# An antibody Fv on the strands of YaaA

The antibody in this study covers a face of the S4 domain-containing protein YaaA built from short strands and their connecting loops, where nonpolar side chains lie among charged groups and exposed backbone. All structures and binding effects described here come from computation, and none has been measured experimentally.

Target sequence: MIIIKYFTIVGDCITLGQFLKEESIVSSGGQAKFYLQDNPVTLNGALENRRGKKIRVGDHLLVDGQEYEFRRED

Starting antibody: VH: EVQLLESGGGLEQPGGSLRLSCVVSGFTFSKYMMNWVRQAPGKGLEWVAIIYPFGKRTYHADSVKGRFTISRDDSKNTLFLQMNNLRAEDTAVYYCTTYDPELRGGPLAFWGQGTLVTVSS VL: DIVMTQSPLSLPVSPGEPASISCRSTQSLSTSYGSRLDWYLQKPGQSPQLLIYLASNRASGVPDRFSGSGSGTYFTLKISRVEAEDFGVYYCVQNLGFLPTFGQGTKLEIK

Computed backbone of the complex, before any changes:
């Protein structure tokens, strides 16, 4: 059985850096930059290393082997 | 413009080895997760292995774990599958394939033409 | 593992007739943005080509006679009027995670 963590986006999107902070993977934007340099994150199958990248509802993110789905707060 | 070209297939005996290659063009290869998928003659598709950007993580299907190793050389835009201790059931066309990240969900949208591996005595 | 089961496994049809293929999964493929179910066509001697992604979205260049529907654990691919170039084997594929599993295939063949 595949286990996917769900993350609820407040508003239209969340940046990758903000996501990493909200998930307590990093503690600051500076740490997000370092983290992304050393830890490949993929968005919809390809590497994403820009902390300002906007993640939208329906995107499929992979962080250190953990898969995330993004859903809207309604 | 995207091209994936597999090579290295051939005839081998049980217990033998082969190394498959897939040369990629049309996108920044080093950024993509890459897969091998195989299809035995007259049969369906079976996922074989995946490799993450920079080779940080790999996963293999249980049927090939310990015998096959996926790898990549980003400087040559080339994906590899090292196949050891071959068995008759490994006979298949082997495809390299990857995602189109512009499509939500990241479906496997790009496929090579395949290379045939035949394992028989 | 998520098991994908297609029906029928063989579907004889005459050109000009409609066709319908179903696919079931052992686990829900629903997300808050559609279902992680893709459809492929493999024509004789060719590699698989993507037809439908997220259950209902046609890939680029796919004719509008192809449509996908369904959610949860049950999905359908329909061809409104089969053309000569549509014959081959159709696969449904889950991509709920990045490690896909494939249905066993449905062979669409001339009646």
């Amino acid at each position: 059985m595949i286990i996917i963590k769900y993350f609820t986006i407040v508003g239209d999107c969340i940046t990758l850096g903000q996501f990493l902070k909200e998930e307590s993977i990093v503690s600051s934007g500076g740490q997000a930059k370092f983290y992304l340099q050393d830890n490949p994150v993929t968005l919809n199958g390809a590497l994403e290393n820009r902390r300002g990248k906007k993640i939208r509802v329906g995107d499929h993110l992979l962080v250190d082997g953990q898969e995330y789905e993004f859903r809207r707060e309604d | 413009e995207v091209q994936l070209l597999e090579s290295g297939g051939g005839l081998e005996q049980p217990g033998g080895s082969l190394r498959l290659s897939c040369v990629v063009s049309g996108f920044t290869f080093s950024k993509y997760m890459m897969n091998w998928v195989r299809q035995a003659p007259g049969k369906g598709l079976e996922w074989v292995a995946i490799i993450y950007p920079f080779g940080k993580r790999t996963y293999h299907a249980d049927s090939v774990k310990g015998r096959f190793t996926i790898s990549r050389d980003d400087s040559k835009n080339t994906l590899f599958l090292q196949m050891n201790n071959l068995r008759a059931e490994d006979t298949a066309v082997y495809y390299c394939t990857t995602y189109d990240p512009e499509l939500r969900g990241g479906p496997l949208a790009f496929w090579g033409q395949g290379t045939l591996v035949t394992v028989s005595s | 593992d998520i098991v994908m089961t297609q029906s029928p496994l063989s579907l004889p049809v005459s050109p000009g007739e409609p066709a319908s293929i179903s696919c079931r999964s052992t686990q829900s493929l629903s997300t808050s943005y559609g279902s992680r179910l893709d459809w492929y066509l493999q024509k004789p001697g060719q590699s698989p080509q993507l037809l439908i992604y997220l259950a209902s979205n046609r890939a680029s260049g796919v004719p509008d006679r192809f449509s996908g529907s369904g959610s949860g654990t049950y999905f359908t691919l329909k061809i409104s009027r089969v053309e000569a170039e549509d014959f081959g084997v159709y696969y449904c594929v889950q991509n709920l995670g990045f490690l896909p599993t494939f249905g066993q295939g449905t062979k669409l063949e001339i009646k």

Antibody residues are labelled heavy or light and numbered sequentially along each chain, rather than by an antibody numbering scheme. Residues without a chain label belong to the target.

## Round 1: heavy p.Tyr32Lys

Heavy Tyr32, in CDR-H1, packs against the target's Ala46. With lysine there, the design scores below the starting antibody, which remains the running best. The variant has no reliable predicted pose. A flexible, charged chain is probably a poor substitute for a ring resting on a small nonpolar side chain.

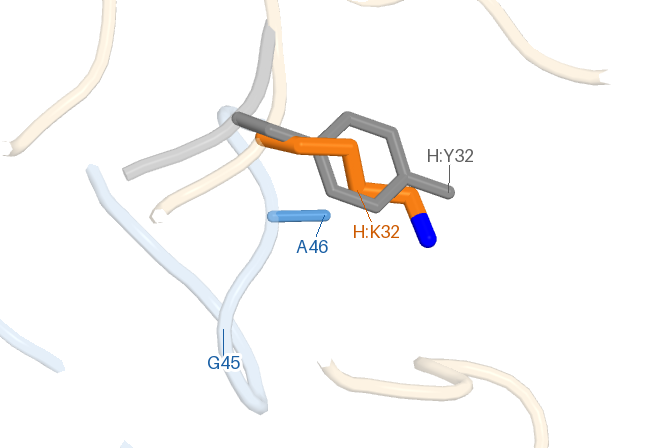
Heavy p.Tyr32Lys beside Gly45 and Ala46, with the old side chain gray, the new one orange and target residues blue. Each close-up shows one of several predicted models, with close polar atoms joined by dashes; the text follows the consensus of the predictions, so the two can differ.

## Round 2: light p.Leu96Tyr

Light Leu96, in CDR-L3, rests on Ile4. The prediction is essentially unchanged, and leucine stays. Tyrosine reaches Ile2 as well as Ile4, so there seems to be room for a ring but little reward for it.

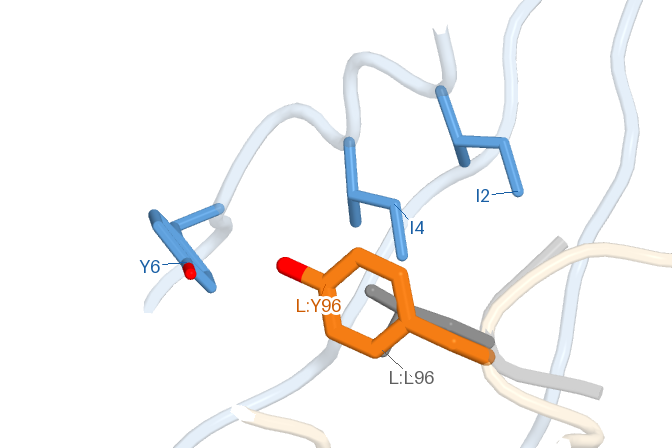
Light p.Leu96Tyr with target Ile2, Ile4 and Tyr6.

## Round 3: light p.Gly34Val

Light Gly34, in CDR-L1, makes no steady contact with the target. The replacement is predicted to strengthen binding greatly and becomes the running best. Valine packs against Val57 and Gly58, probably filling space that glycine leaves empty, and it may also stiffen the loop. The gain comes even though heavy Lys56 and light Ser32 lose hydrogen bonds to target backbone.

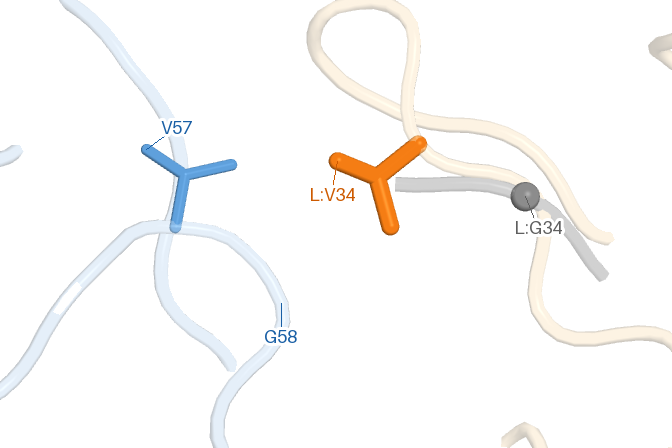
Light p.Gly34Val with target Val57 and Gly58.

## Round 4: heavy p.Arg57Tyr and light p.Phe98Ile

Heavy Arg57, in CDR-H2, forms a salt bridge with Asp64, hydrogen-bonds to its backbone and touches Gly65. Light Phe98, in CDR-L3, spreads over Asn44, Gly45, His60, Leu62 and Glu67, and its backbone bonds to Glu67.

The pair comes out ahead in the prediction, and both are carried forward. Tyrosine hydrogen-bonds to Asp64 and packs on it and Gly65, while heavy Lys56 takes over the salt bridge. Isoleucine keeps the Leu62 and Glu67 contacts. Its smaller bulk may fit more easily, but neither replacement can be credited alone.

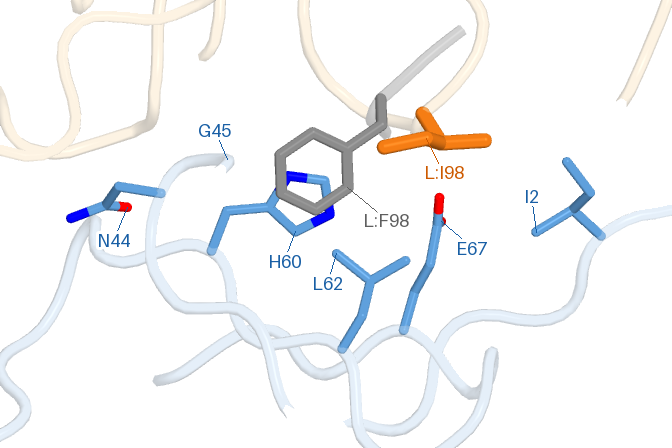
Light p.Phe98Ile with target Asn44, Gly45, His60, Leu62 and Glu67.

## Round 5: light p.Arg36Gly

Light Arg36, in CDR-L1, makes a salt bridge with Glu69 and hydrogen-bonds to the backbone of Gly58 and Asp59. The variant scores level with the running best, and arginine is retained. Glycine has no steady contact, although heavy Gly105 now bonds to Asp59. The arginine's interactions may barely repay the cost of stripping water from charged groups.

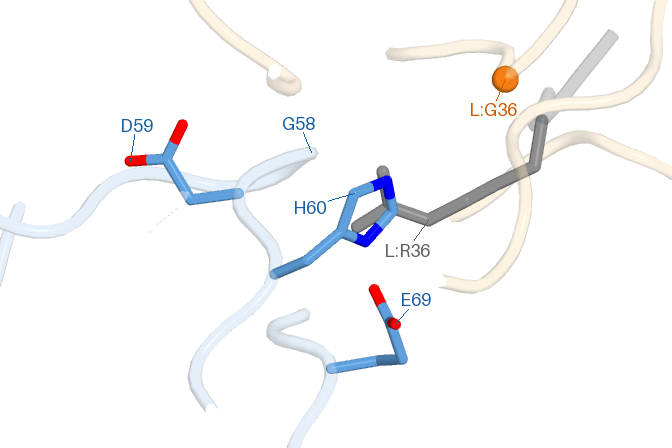
Light p.Arg36Gly with target Gly58, Asp59, His60 and Glu69.

## Round 6: heavy p.Arg104Tyr

Heavy Arg104, in CDR-H3, hydrogen-bonds to the backbone of Val57 and lies against Gly58 and Asp59. Predicted binding weakens, so the replacement is dropped. Tyrosine packs on Arg56 instead, and neighbouring heavy Gly105 loses its hydrogen bonds to Asn44 and Gly58. The ring seems to draw the loop out of its close fit.

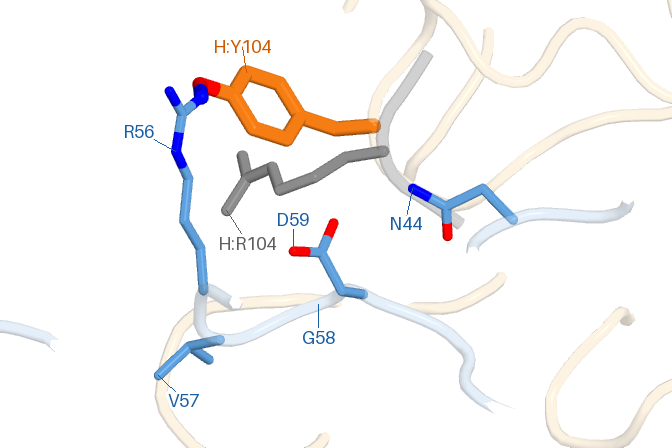
Heavy p.Arg104Tyr with target Asn44, Arg56, Val57, Gly58 and Asp59.

## Round 7: heavy p.Lys31Leu and light p.Ala59Phe

Heavy Lys31, in CDR-H1, packs on Leu47, and their backbones share a hydrogen bond. Light Ala59, in CDR-L2, has no steady target contact. This combination falls behind in the prediction and is set aside. Leucine preserves the Leu47 interactions, and phenylalanine stays clear of the target. Light Leu99 loses touch with Ile2, but the contacts offer no clear explanation.

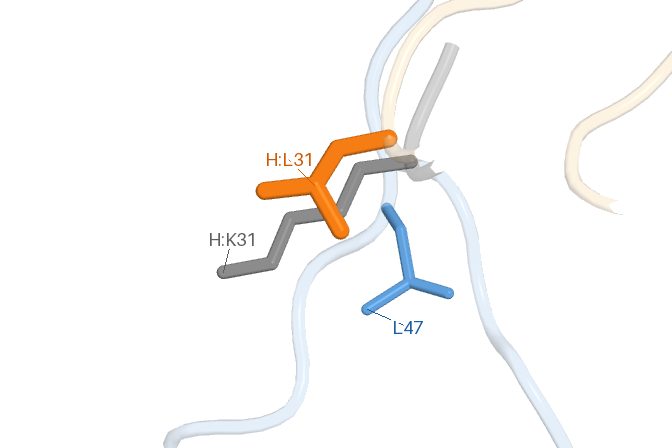
Heavy p.Lys31Leu beside target Leu47.

## Round 8: heavy p.Tyr32Leu, heavy p.Asp100Pro and light p.Ser32Arg

Heavy Tyr32 rests on Ala46, and heavy Asp100, in CDR-H3, only grazes Asn44. Light Ser32, in CDR-L1, contacts Arg71 and bonds to the backbone of Arg72.

The design scores far below the running best and is discarded, with no dependable pose to inspect. Losing the tyrosine echoes round 1, but proline could also distort CDR-H3, and the new arginine could be repelled by the target's arginines.

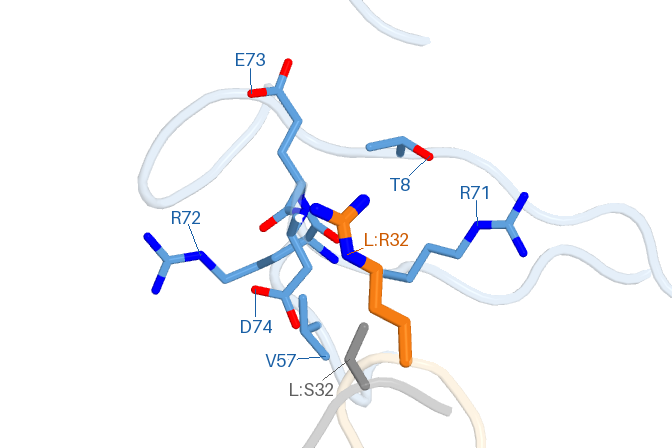
Light p.Ser32Arg, laid onto the earlier design's pose, with target Arg71, Arg72, Glu73 and Asp74.

## Round 9: heavy p.Lys31Tyr and heavy p.Arg104Tyr

Heavy Lys31 lies against Leu47, while heavy Arg104 meets Val57, Gly58 and Asp59. Together the replacements are predicted to weaken binding sharply, and neither is kept. Heavy Tyr104 again shifts to Arg56, and heavy Gly105 loses its bond to Asn44. The drop exceeds that in round 6, suggesting an added cost from heavy Tyr31, although it keeps the Leu47 interactions.

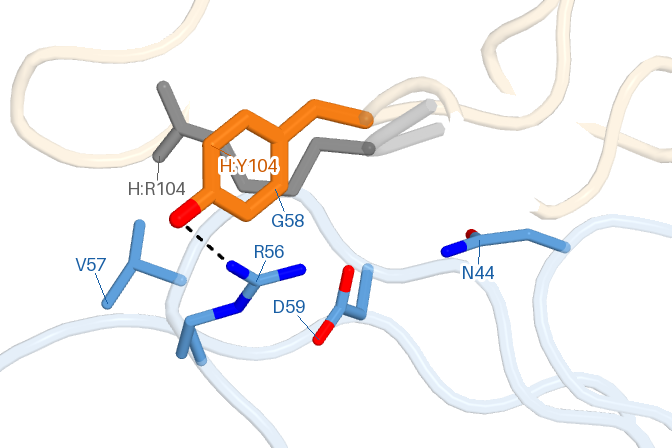
Heavy p.Arg104Tyr with the target's Asn44 and the stretch from Arg56 to Asp59.

## Round 10: light p.Leu96Ile and light p.Ile98Val

Light Leu96 now only brushes Ile4 and Glu69. Light Ile98 packs on Leu62 and Glu67, with a backbone bond to the latter. The prediction hardly moves, and the running best stands. Light Ile96 remains peripheral, while light Val98 preserves the old contacts and adds His60, as suits such conservative changes.

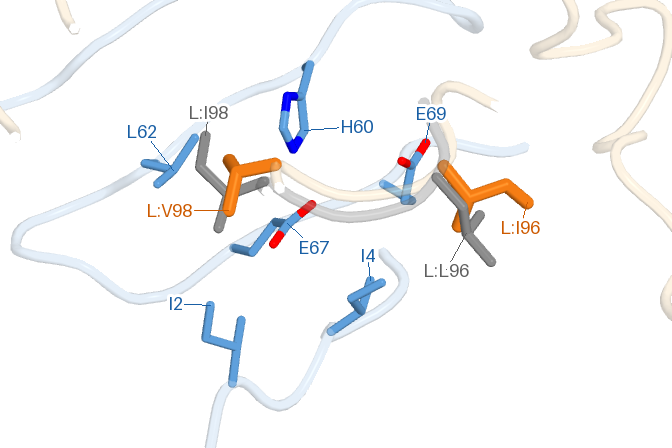
Light p.Leu96Ile and p.Ile98Val with target Ile4, His60, Leu62, Glu67 and Glu69.

## Round 11: heavy p.Arg104Pro, heavy p.Gly106Leu and light p.Thr31Val

Heavy Arg104 contacts Val57, Gly58 and Asp59, and nearby heavy Gly106 skims Asn44. Light Thr31, in CDR-L1, lightly touches Tyr6, Glu69, Phe70 and Arg71.

This design scores above the running best and takes its place. Proline sits on Gly58, leucine packs against Asn44 and His60, and valine meets Tyr6. Heavy Tyr52 also gains a hydrogen bond to Glu67. Added nonpolar packing and a stiffer CDR-H3 are plausible causes, though the individual contributions are unresolved.

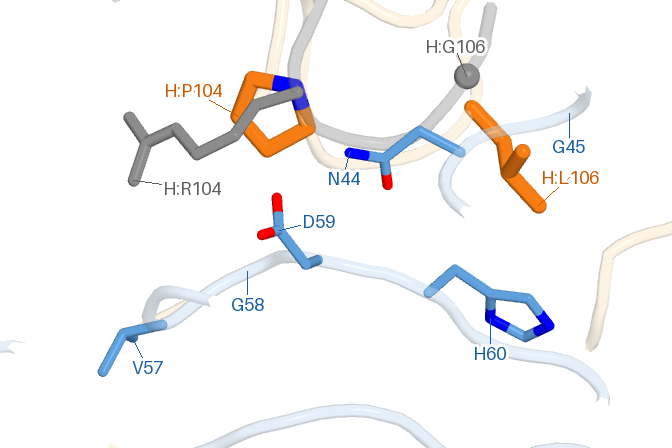
Heavy p.Arg104Pro and p.Gly106Leu with target Asn44, Gly58, Asp59 and His60.

## Round 12: heavy p.Leu106His

Heavy Leu106 packs on Asn44 and His60. Histidine comes out behind in the prediction, so leucine stays. The new ring touches the same residues, but heavy Pro104 leaves Gly58 and heavy Tyr52 loses its bond to Glu67. A flat, polar ring probably fits this spot less well than a branched hydrocarbon.

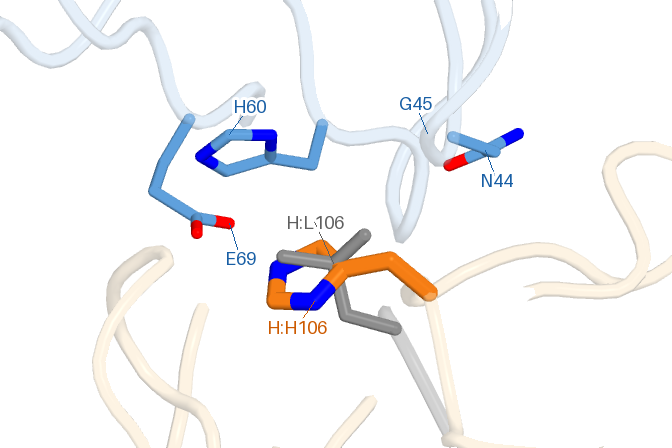
Heavy p.Leu106His with target Asn44, Gly45, His60 and Glu69.

## Round 13: heavy p.Lys31Trp and heavy p.Pro104His

Heavy Lys31 contacts Leu47, and heavy Pro104 rests on Gly58. The result is about even with the running best, which is retained. Tryptophan keeps the packing and backbone bond at Leu47, while histidine packs on and hydrogen-bonds to Asp59. Proline thus appears replaceable, although opposing effects of the replacements could cancel.

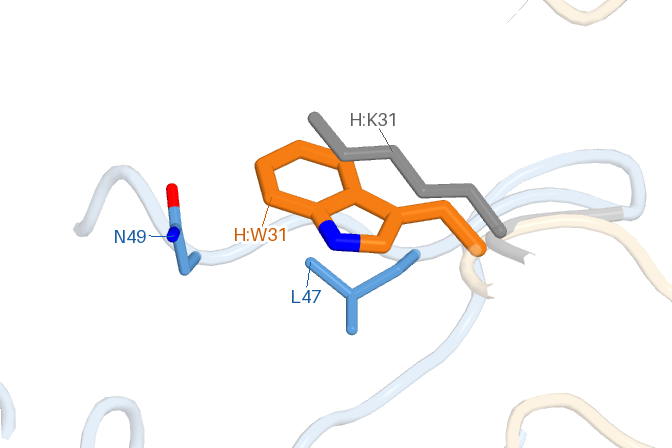
Heavy p.Lys31Trp with target Leu47 and Asn49.

## Round 14: heavy p.Asp100Gly, light p.Tyr33His and light p.Leu96Asp

Heavy Asp100 grazes Asn44. Light Tyr33, in CDR-L1, packs on Arg72 and Asp74, and light Leu96 sits at the margin of Ile4, Tyr6 and Glu69.

The variant scores below the running best and is not adopted. Neither glycine nor histidine holds a steady contact. Aspartate hydrogen-bonds to Tyr6 but brings its negative charge close to Glu69. Repulsion and the lost tyrosine packing may both contribute.

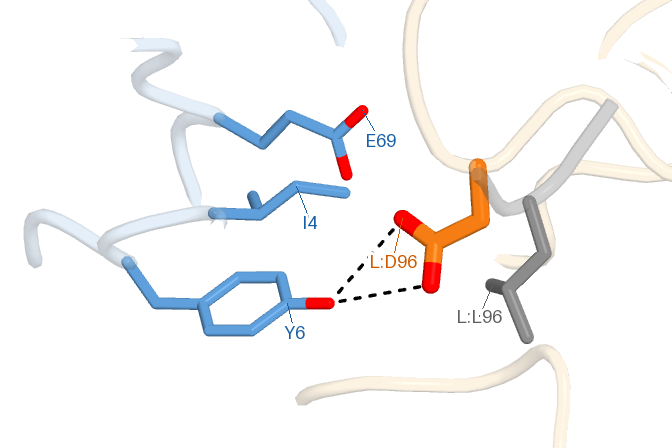
Light p.Leu96Asp with target Ile4, Tyr6 and Glu69.

## Round 15: heavy p.Leu106Asn, light p.Val31Gly and light p.Leu96Val

Heavy Leu106 lies against Asn44 and His60, light Val31 packs on Tyr6, and light Leu96 makes only glancing contacts.

The prediction puts this design far behind, and it is not kept. Asparagine hydrogen-bonds to Asn44 and still touches His60, glycine scarcely reaches Tyr6, and light Val96 has no steady contact. Reduced nonpolar packing is a likely cause, consistent with round 12, but no single replacement can be blamed.

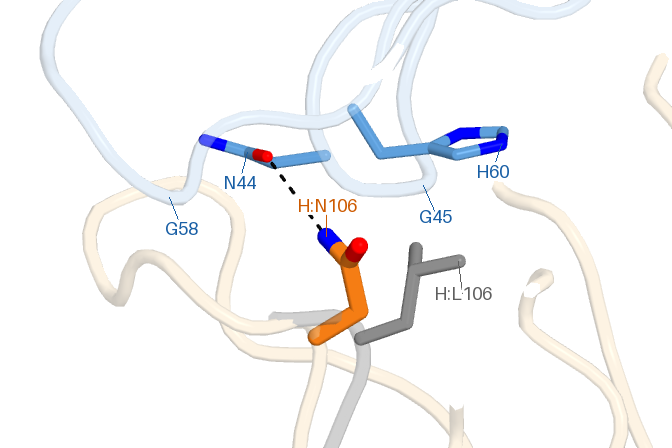
Heavy p.Leu106Asn with target Asn44, Gly45, Gly58 and His60.

## What this target wants from a binder

The overall best is the design from round 11, which scores far above the start and has a confidently predicted interface. It carries heavy p.Arg57Tyr, p.Arg104Pro and p.Gly106Leu, with light p.Thr31Val, p.Gly34Val and p.Phe98Ile.

Final antibody: VH: EVQLLESGGGLEQPGGSLRLSCVVSGFTFSKYMMNWVRQAPGKGLEWVAIIYPFGKYTYHADSVKGRFTISRDDSKNTLFLQMNNLRAEDTAVYYCTTYDPELPGLPLAFWGQGTLVTVSS VL: DIVMTQSPLSLPVSPGEPASISCRSTQSLSVSYVSRLDWYLQKPGQSPQLLIYLASNRASGVPDRFSGSGSGTYFTLKISRVEAEDFGVYYCVQNLGILPTFGQGTKLEIK

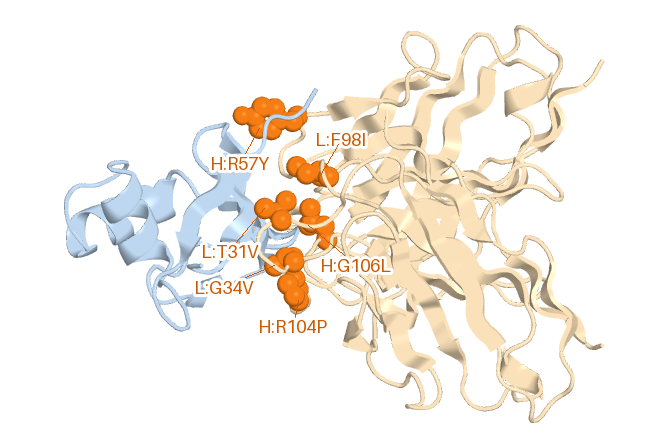
The whole final complex, with the target pale blue, the antibody pale orange and side chains that differ from the start as orange spheres.

The predictions favor compact nonpolar side chains close to the target surface. The clearest cases, each tested alone, are light Val34 against Gly58 and heavy Leu106 against Asn44 and His60. Light Val31 on Tyr6, light Ile98 near His60 and Glu67, and heavy Pro104 on Gly58 fit this pattern, although they were adopted in combinations.

They also favor keeping heavy Tyr32 on Ala46. Other tyrosines cover Leu62 (heavy 52 and 57) and Arg72 and Asp74 (light 33). Backbone hydrogen bonds run from heavy Lys31, Met33 and Gly105 to Leu47, Gly45 and Gly58, respectively, whereas the salt bridge from light Arg36 appears dispensable.

The predictions argue against lysine at heavy 32, tyrosine at heavy 104 and polar replacements at heavy 106. With less certainty, they also discourage an acid at light 96 beside Glu69 and glycine at light 31.